# Nanobody substitutions against an Azospirillaceae helix-turn-helix protein

The target is a helix-turn-helix domain-containing protein from Azospirillaceae.

Target sequence: MGWHPADIRAAVEKRGSTLKAVAVAAEVHEDACRFALRHRHVGGERALSEFLNIALWELWPDRWSRHGARLDHRTKELRERRNPMGNAAELSCQKNKAA

Starting nanobody (both chains are numbered sequentially): QVQLVESVGGLVQPGDSLRLSCAASGPTFDYYPMAWFRQVPGKEREFVSHIVVNGDTKYADSVEGRFTISRDSAKRTVYLQMNTLAPEDTAAYYCAALRNVRGSYPTPSRAASWGQGTLVTVSS

This is the structural model for those sequences.
Amino acid sequence: MGWHPADIRAAVEKRGSTLKAVAVAAEVHEDACRFALRHRHVGGERALSEFLNIALWELWPDRWSRHGARLDHRTKELRERRNPMGNAAELSCQKNKAA
Amino acid sequence: QVQLVESVGGLVQPGDSLRLSCAASGPTFDYYPMAWFRQVPGKEREFVSHIVVNGDTKYADSVEGRFTISRDSAKRTVYLQMNTLAPEDTAAYYCAALRNVRGSYPTPSRAASWGQGTLVTVSS
């Protein structure tokens, strides 16, 4: 399970910084880290991972593999659930394609 | 890409004070945690102090209470006020801009850029 956006914001604050400062120091757009909290953005994700010293796949396991490879936003790790009562989960949602 | 230039150090007597400054180029100065390290020849660089973006500070045990780090955003300068200097403070002092900080002292590997170093000699 990845980090909640609020927890990421808190971790940056506890280290005495801001999302803007992290982005600017990493030489990416000043909004990149804020955008990365809810959307795929490689530059913001890398900037936050480096600043927090927390692995990309720990922060966003749905965006990065444990080996550091970028995951397709349409990759489904849970294809189906078996439900004896016949319920089916729809896996039709796609996240923002920005990155 | 932050370029850092330290002030000229000096030769001082035990008990004296000296202030080092570190001027940064470029508009991104305020967005970096900043640190001072020092190095005695033949030894690795050791942490002295850091100041993070919000102004919080941390010091190595050996200098806490004697040294003060500060930052002046208008001048894009970090300072190290060194009071009650002793011969063991003799070293080359380096300013650094850090990529990150943790609860423990930063190591030199966390520096994104370094100043050229300036020698402080405290006579014995």

Every structure here is computed, not measured, and so is every call on whether a change helps, hurts or preserves binding.

## Round 1: V52A/R99G

In the starting design, our first parent, V52 in CDR2 rests against target G16, and R99 in CDR3 forms a salt bridge with target E50. With V52A/R99G, predicted binding is impaired.

The model cannot place this variant reliably. Both substitutions remove bulk and one removes a charge, so either could be responsible.

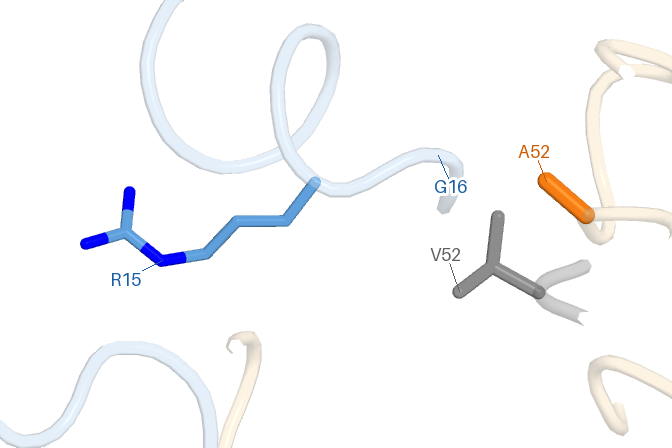
V52A beside target R15 and G16, with the old side chain gray, the new one orange and target residues blue. These views use one predicted model apiece and draw its polar contacts as dashes; the discussion ignores those that don't recur across predictions.

## Round 2: V53M

Binder V53, in CDR2, makes a backbone-to-backbone hydrogen bond with target G16 and nestles against S17 and A21. When V53M is applied, contact with the target is expected to weaken.

No dependable binding geometry emerges. Methionine may be too long for a spot where the two backbones come so close.

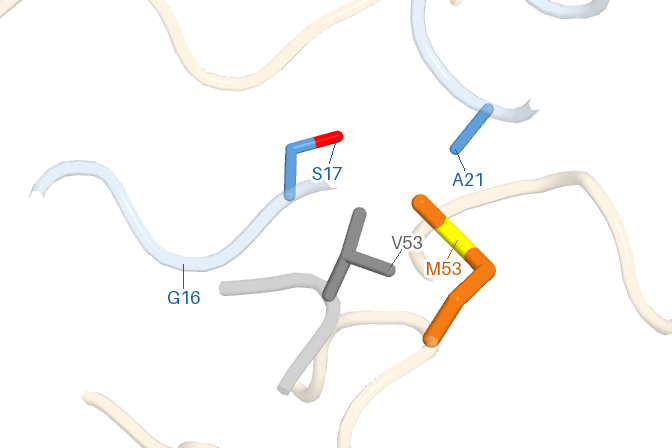
V53M with target G16, S17 and A21.

## Round 3: P106A

P106 sits in the binder's CDR3 and has no consistent contact with the target. Under P106A, predicted affinity goes up sharply, and this becomes the parent.

A106 makes no steady contact either, but the interface shifts. Binder Y31 gains a hydrogen bond to target K20, and binder R102 gains a salt bridge to target E50 and a hydrogen bond to its backbone. Meanwhile, binder R99 loses its E50 salt bridge, and Y32 its hydrogen bond to the target's A25 backbone. Proline restricts backbone angles, so removing it plausibly lets the loop settle differently.

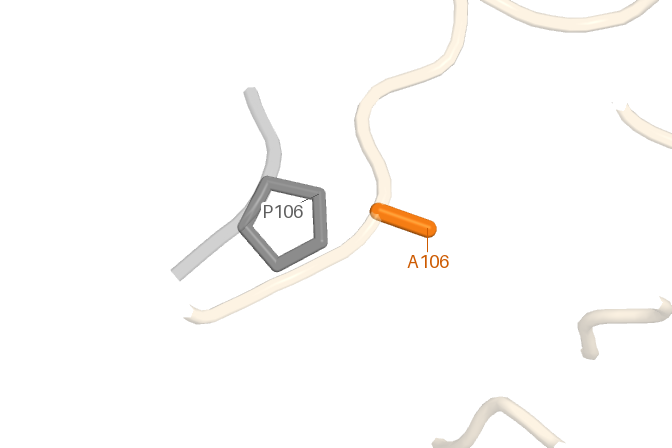
P106A, with no target residue close enough to be drawn.

## Round 4: R99S

In the new parent, binder R99 only grazes target A25. If R99S is introduced, the computed verdict is a large impairment.

The variant has no trustworthy placement. Such a faint contact does not explain the loss; the arginine may support CDR3's shape or contribute useful charge.

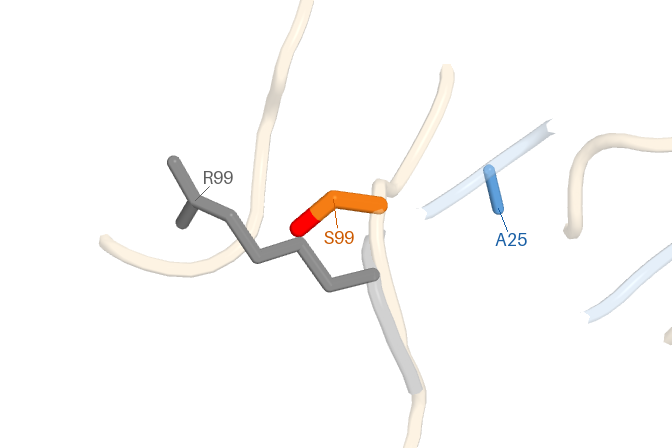
R99S near target A25.

## Round 5: N100L

Binder N100, in CDR3, leans on target F51. Per the model, N100L probably impairs recognition severely.

The complex becomes uncertain. Leucine looks like a natural partner for phenylalanine, but target E50 is next door, and a purely hydrocarbon side chain may suit this partly polar spot poorly.

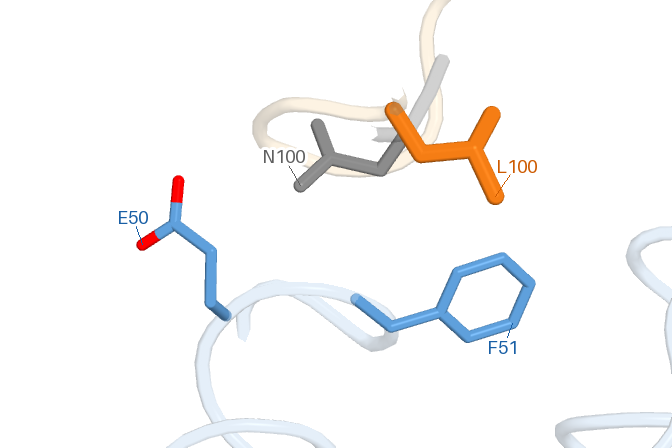
N100L beside target E50 and F51.

## Round 6: Y32E

Y32, in the binder's CDR1, lies against target A25. After Y32E, what follows for predicted binding is a steep decline.

The model finds no convincing arrangement. Glutamate replaces a broad ring with a negative charge, probably a poor match for an alanine methyl group, especially with target E27 nearby.

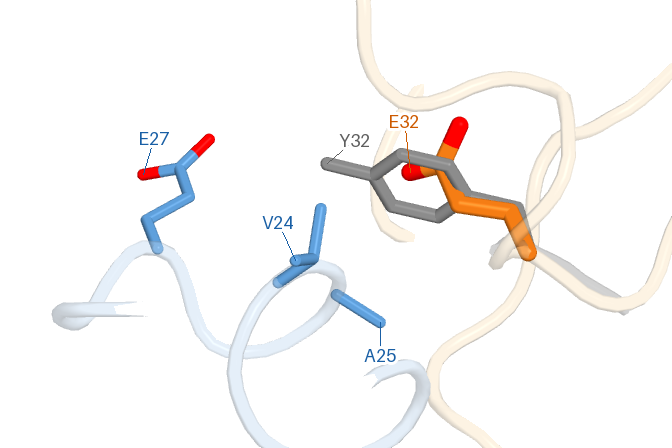
Y32E laid onto the earlier design's pose, with target V24, A25 and E27.

## Round 7: Y32F

This substitution removes only the hydroxyl from the binder tyrosine covering target A25. With Y32F applied, the modelled interaction weakens.

F32 still covers A25, but binder R102 loses its salt bridge and backbone hydrogen bond to target E50. The hydroxyl may help position the loops indirectly, though the local contacts do not show how.

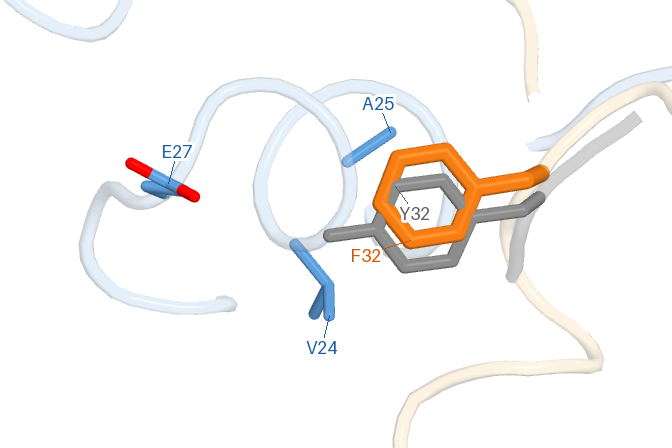
Y32F with target V24, A25 and E27.

## Round 8: V52L/S104E

Binder V52 touches target G16, while S104 in CDR3 has no lasting target contact. Under V52L/S104E, predicted affinity rises, and both are carried into the next parent.

L52 only brushes target R15 and G16, and E104 has no steady partner on the target. These contacts do not explain the gain, and neither substitution can be credited alone.

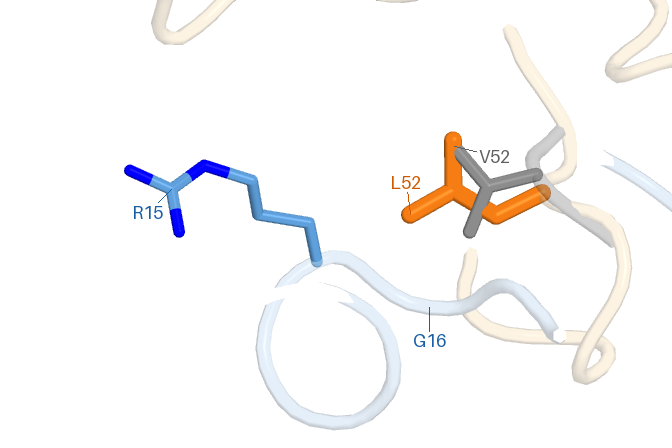
V52L beside target R15 and G16.

## Round 9: N100Y

Binder N100 still rests on target F51. If N100Y is introduced, the computed verdict is improvement, and this variant takes over as parent.

Y100 contacts both E50 and F51 and hydrogen-bonds to E50, although binder R110 loses a salt bridge to that glutamate. Tyrosine seems to suit both neighbors, offering a ring for packing and a polar tip that leucine lacks.

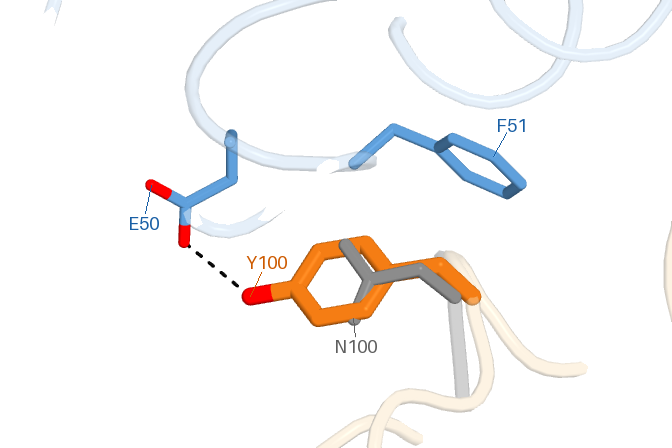
N100Y with target E50 and F51.

## Round 10: N54G/R102L

Binder N54, in CDR2, sits against target G16 and shares a backbone hydrogen bond with it. R102 touches and hydrogen-bonds to both target E50 and N53, and forms a salt bridge with E50. Per the model, N54G/R102L probably does heavy damage to recognition.

No reliable complex is found. Leucine cannot reproduce arginine's polar bonds, and glycine may loosen CDR2, but their effects cannot be separated.

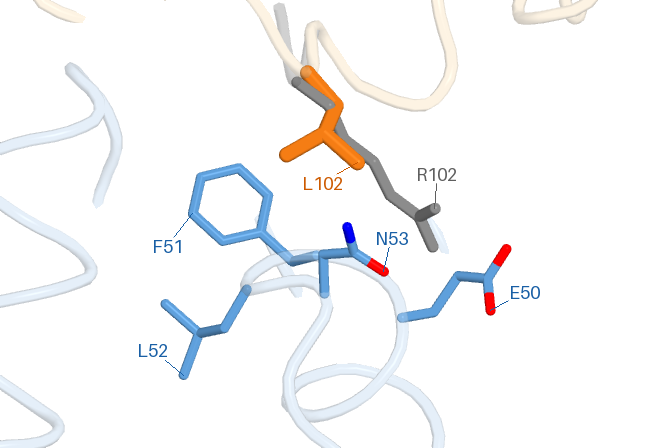
R102L laid onto the earlier design's pose, with target E50, F51, L52 and N53.

## Round 11: Y32E/V53M

Binder Y32 covers target A25, and V53 meets G16, S17 and A21. The binder is changed by Y32E/V53M, and predicted binding suffers badly.

The placement is unresolved. Each substitution was unfavorable alone in an earlier parent, and nothing suggests that they compensate for each other.

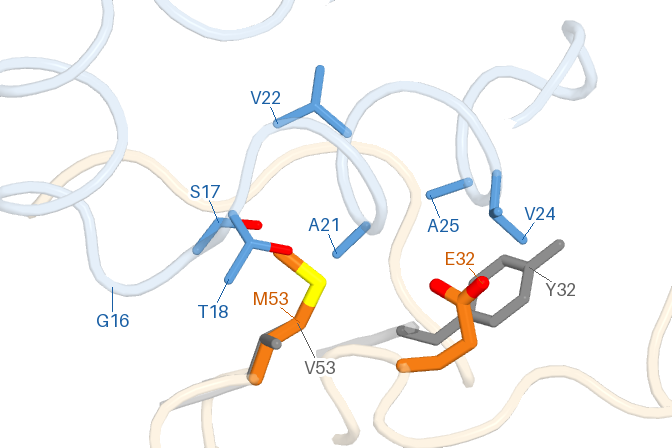
V53M and Y32E laid onto the earlier design's pose, with target residues including G16, S17, A21 and A25.

## Round 12: V53L

Binder V53 combines a backbone bond to target G16 with a snug fit against S17 and A21. When V53L is applied, binding is expected to weaken greatly.

L53 keeps the backbone bond but loses the packing against S17 and A21. The larger side chain apparently cannot sit where valine does, despite similar chemistry.

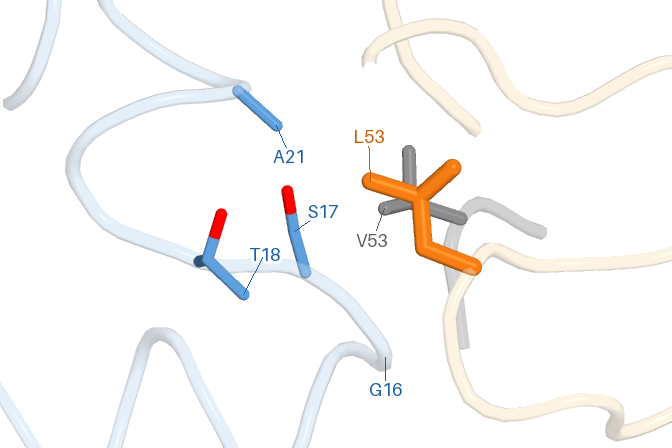
V53L with target G16, S17, T18 and A21.

## Round 13: R102N

Binder R102 spans target E50 and N53 with hydrogen bonds and the E50 salt bridge. Under R102N, predicted affinity goes down.

N102 keeps the hydrogen bond to E50's backbone and still touches N53. The salt bridge and the N53 hydrogen bond disappear, as does binder Y100's bond to E50. A short, neutral amide seems to do only part of arginine's job.

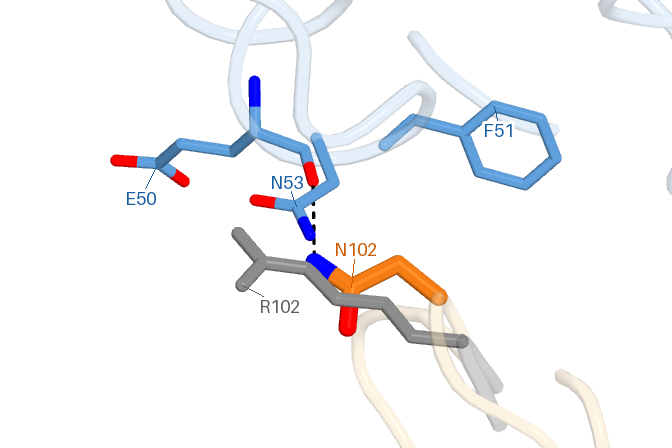
R102N with target E50, F51 and N53.

## Round 14: V53I

Isoleucine adds a single carbon to the binder valine that fits against target S17 and A21. If V53I is introduced, the computed verdict is a major impairment.

As with leucine, only the backbone bond to G16 survives. Isoleucine shares valine's beta branching, so size is the likelier problem.

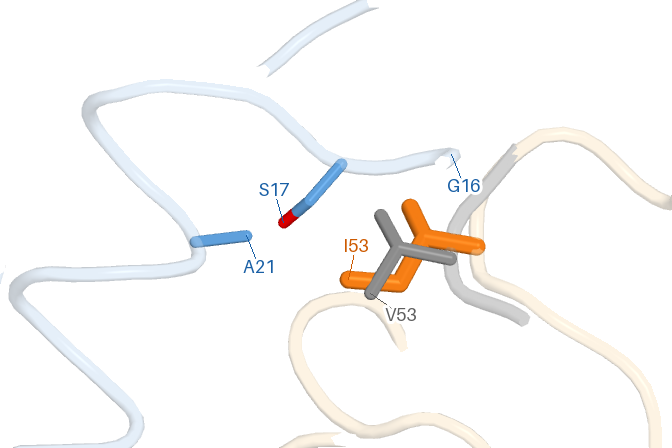
V53I with target G16, S17 and A21.

## Round 15: Y100K

Binder Y100 lies across target E50 and F51 and hydrogen-bonds to E50. Per the model, Y100K probably harms recognition substantially.

The binder no longer has a well-defined position. Lysine could in principle pair with E50, but a flexible charged chain seems a poor replacement for a flat polar group beside F51.

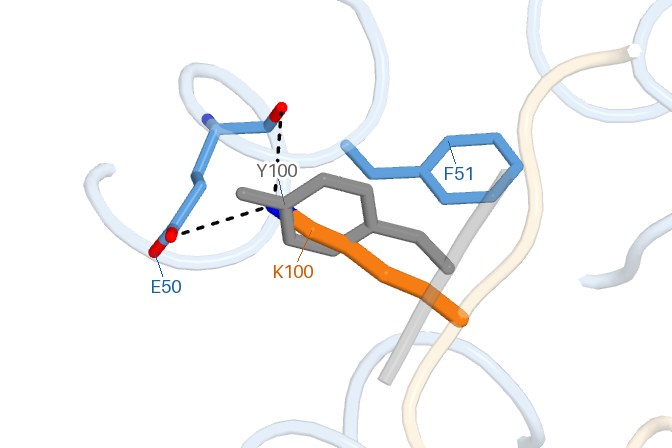
Y100K with target E50 and F51.

## Round 16: R102Y

The parent's R102 supplies the salt bridge to target E50 and hydrogen bonds to E50 and N53. With R102Y, what follows for predicted binding is a large loss.

Y102 merely touches N53. A rigid, uncharged ring apparently cannot make even the backbone bond that asparagine kept.

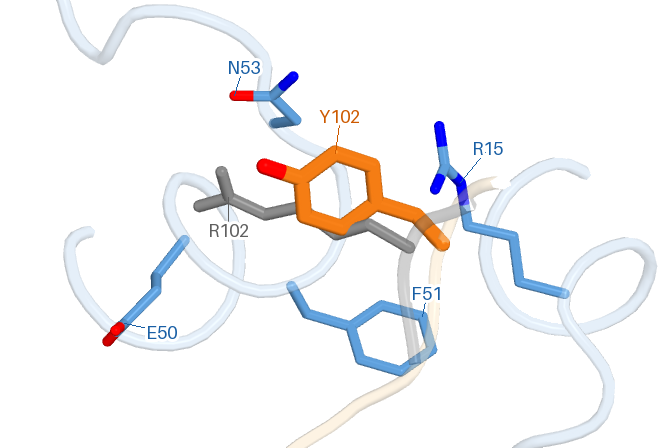
R102Y with target R15, E50, F51 and N53.

## Round 17: Y31W/L52W

Binder Y31, in CDR1, hydrogen-bonds to target K20 and lies along K20, A21 and V24, while L52 skims R15 and G16. When Y31W/L52W is applied, the modelled interaction weakens dramatically.

No credible docking emerges. Position 31 loses its hydroxyl and both positions gain bulk, so either tryptophan could be at fault.

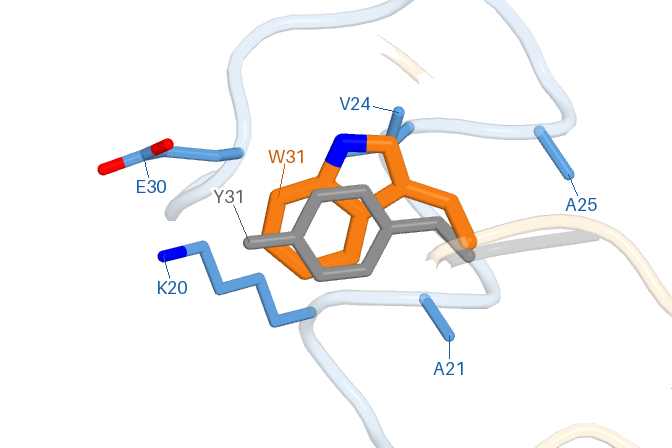
Y31W laid onto the earlier design's pose, with target residues including K20, A21 and V24.

## Round 18: V53M

V53M is now applied alone to the current parent, where valine still meets target G16, S17 and A21. Predicted affinity falls steeply.

Again the model cannot settle on a placement. The substitutions adopted since round 2 do not appear to have made room for methionine.

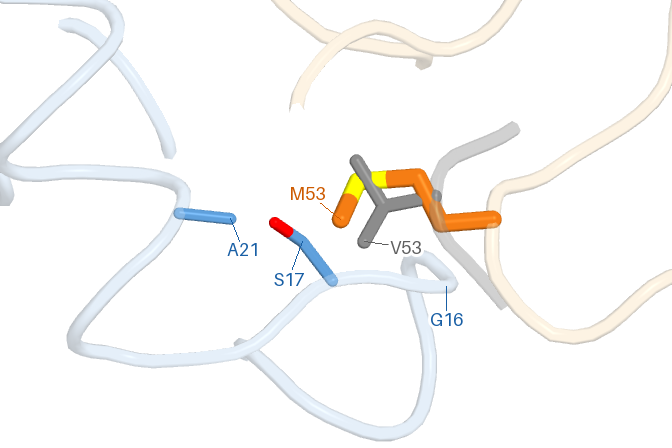
V53M beside target G16, S17 and A21.

## Round 19: T28L/Y100W

Binder T28, in CDR1, touches target V24, and Y100 contacts E50 and F51, hydrogen-bonding to E50. If T28L/Y100W is introduced, the computed verdict is a severe impairment.

L28 still meets V24, and W100 still meets E50 and F51. However, position 100's hydrogen bond and binder R102's salt bridge to E50 are gone. Disruption around E50 is a plausible cause, though T28L may contribute.

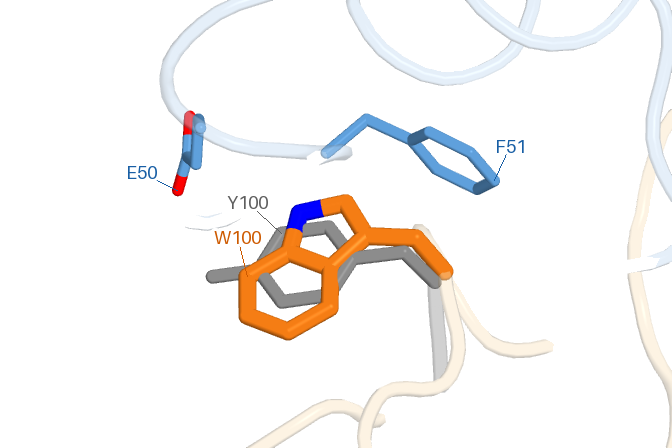
Y100W with target E50 and F51.

## The best design

The round 9 parent, carrying V52L/N100Y/S104E/P106A, is the best overall. It is predicted to bind far better than the start, and its interface is modelled with confidence.

Final sequence: QVQLVESVGGLVQPGDSLRLSCAASGPTFDYYPMAWFRQVPGKEREFVSHILVNGDTKYADSVEGRFTISRDSAKRTVYLQMNTLAPEDTAAYYCAALRYVRGEYATPSRAASWGQGTLVTVSS

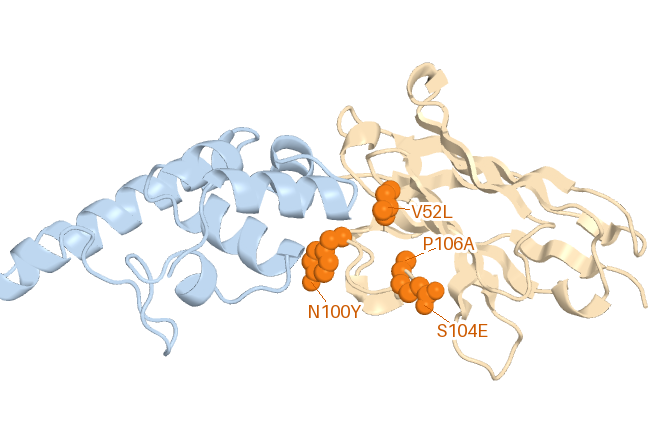
The final complex, with the target pale blue, the binder pale orange and side chains that differ from the start as orange spheres.

## What this target wants from a binder

Along the target helix bearing K20, A21, V24 and A25, the predictions favor tyrosine rings from CDR1. Binder Y31 supplies packing and a hydrogen bond to K20, while Y32 covers A25 and does better than phenylalanine or glutamate. T28 touches V24, though neither it nor Y31 was varied alone.

At the target's G16 loop, the predictions favor a close backbone approach by binder V53 and N54. Position 53 needs a compact side chain, as methionine, leucine and isoleucine all fare worse than valine.

Around target E50, F51 and N53, they favor Y100 for its ring and hydrogen bond, and R102 for its reach and positive charge. Avoid leucine or lysine at 100, and asparagine or tyrosine at 102.

Finally, the predictions favor alanine over proline at binder position 106, arginine over serine at 99, and L52/E104 as a pair. These residues have little or no direct contact with the target, so a position's contacts alone are a poor guide to whether it matters.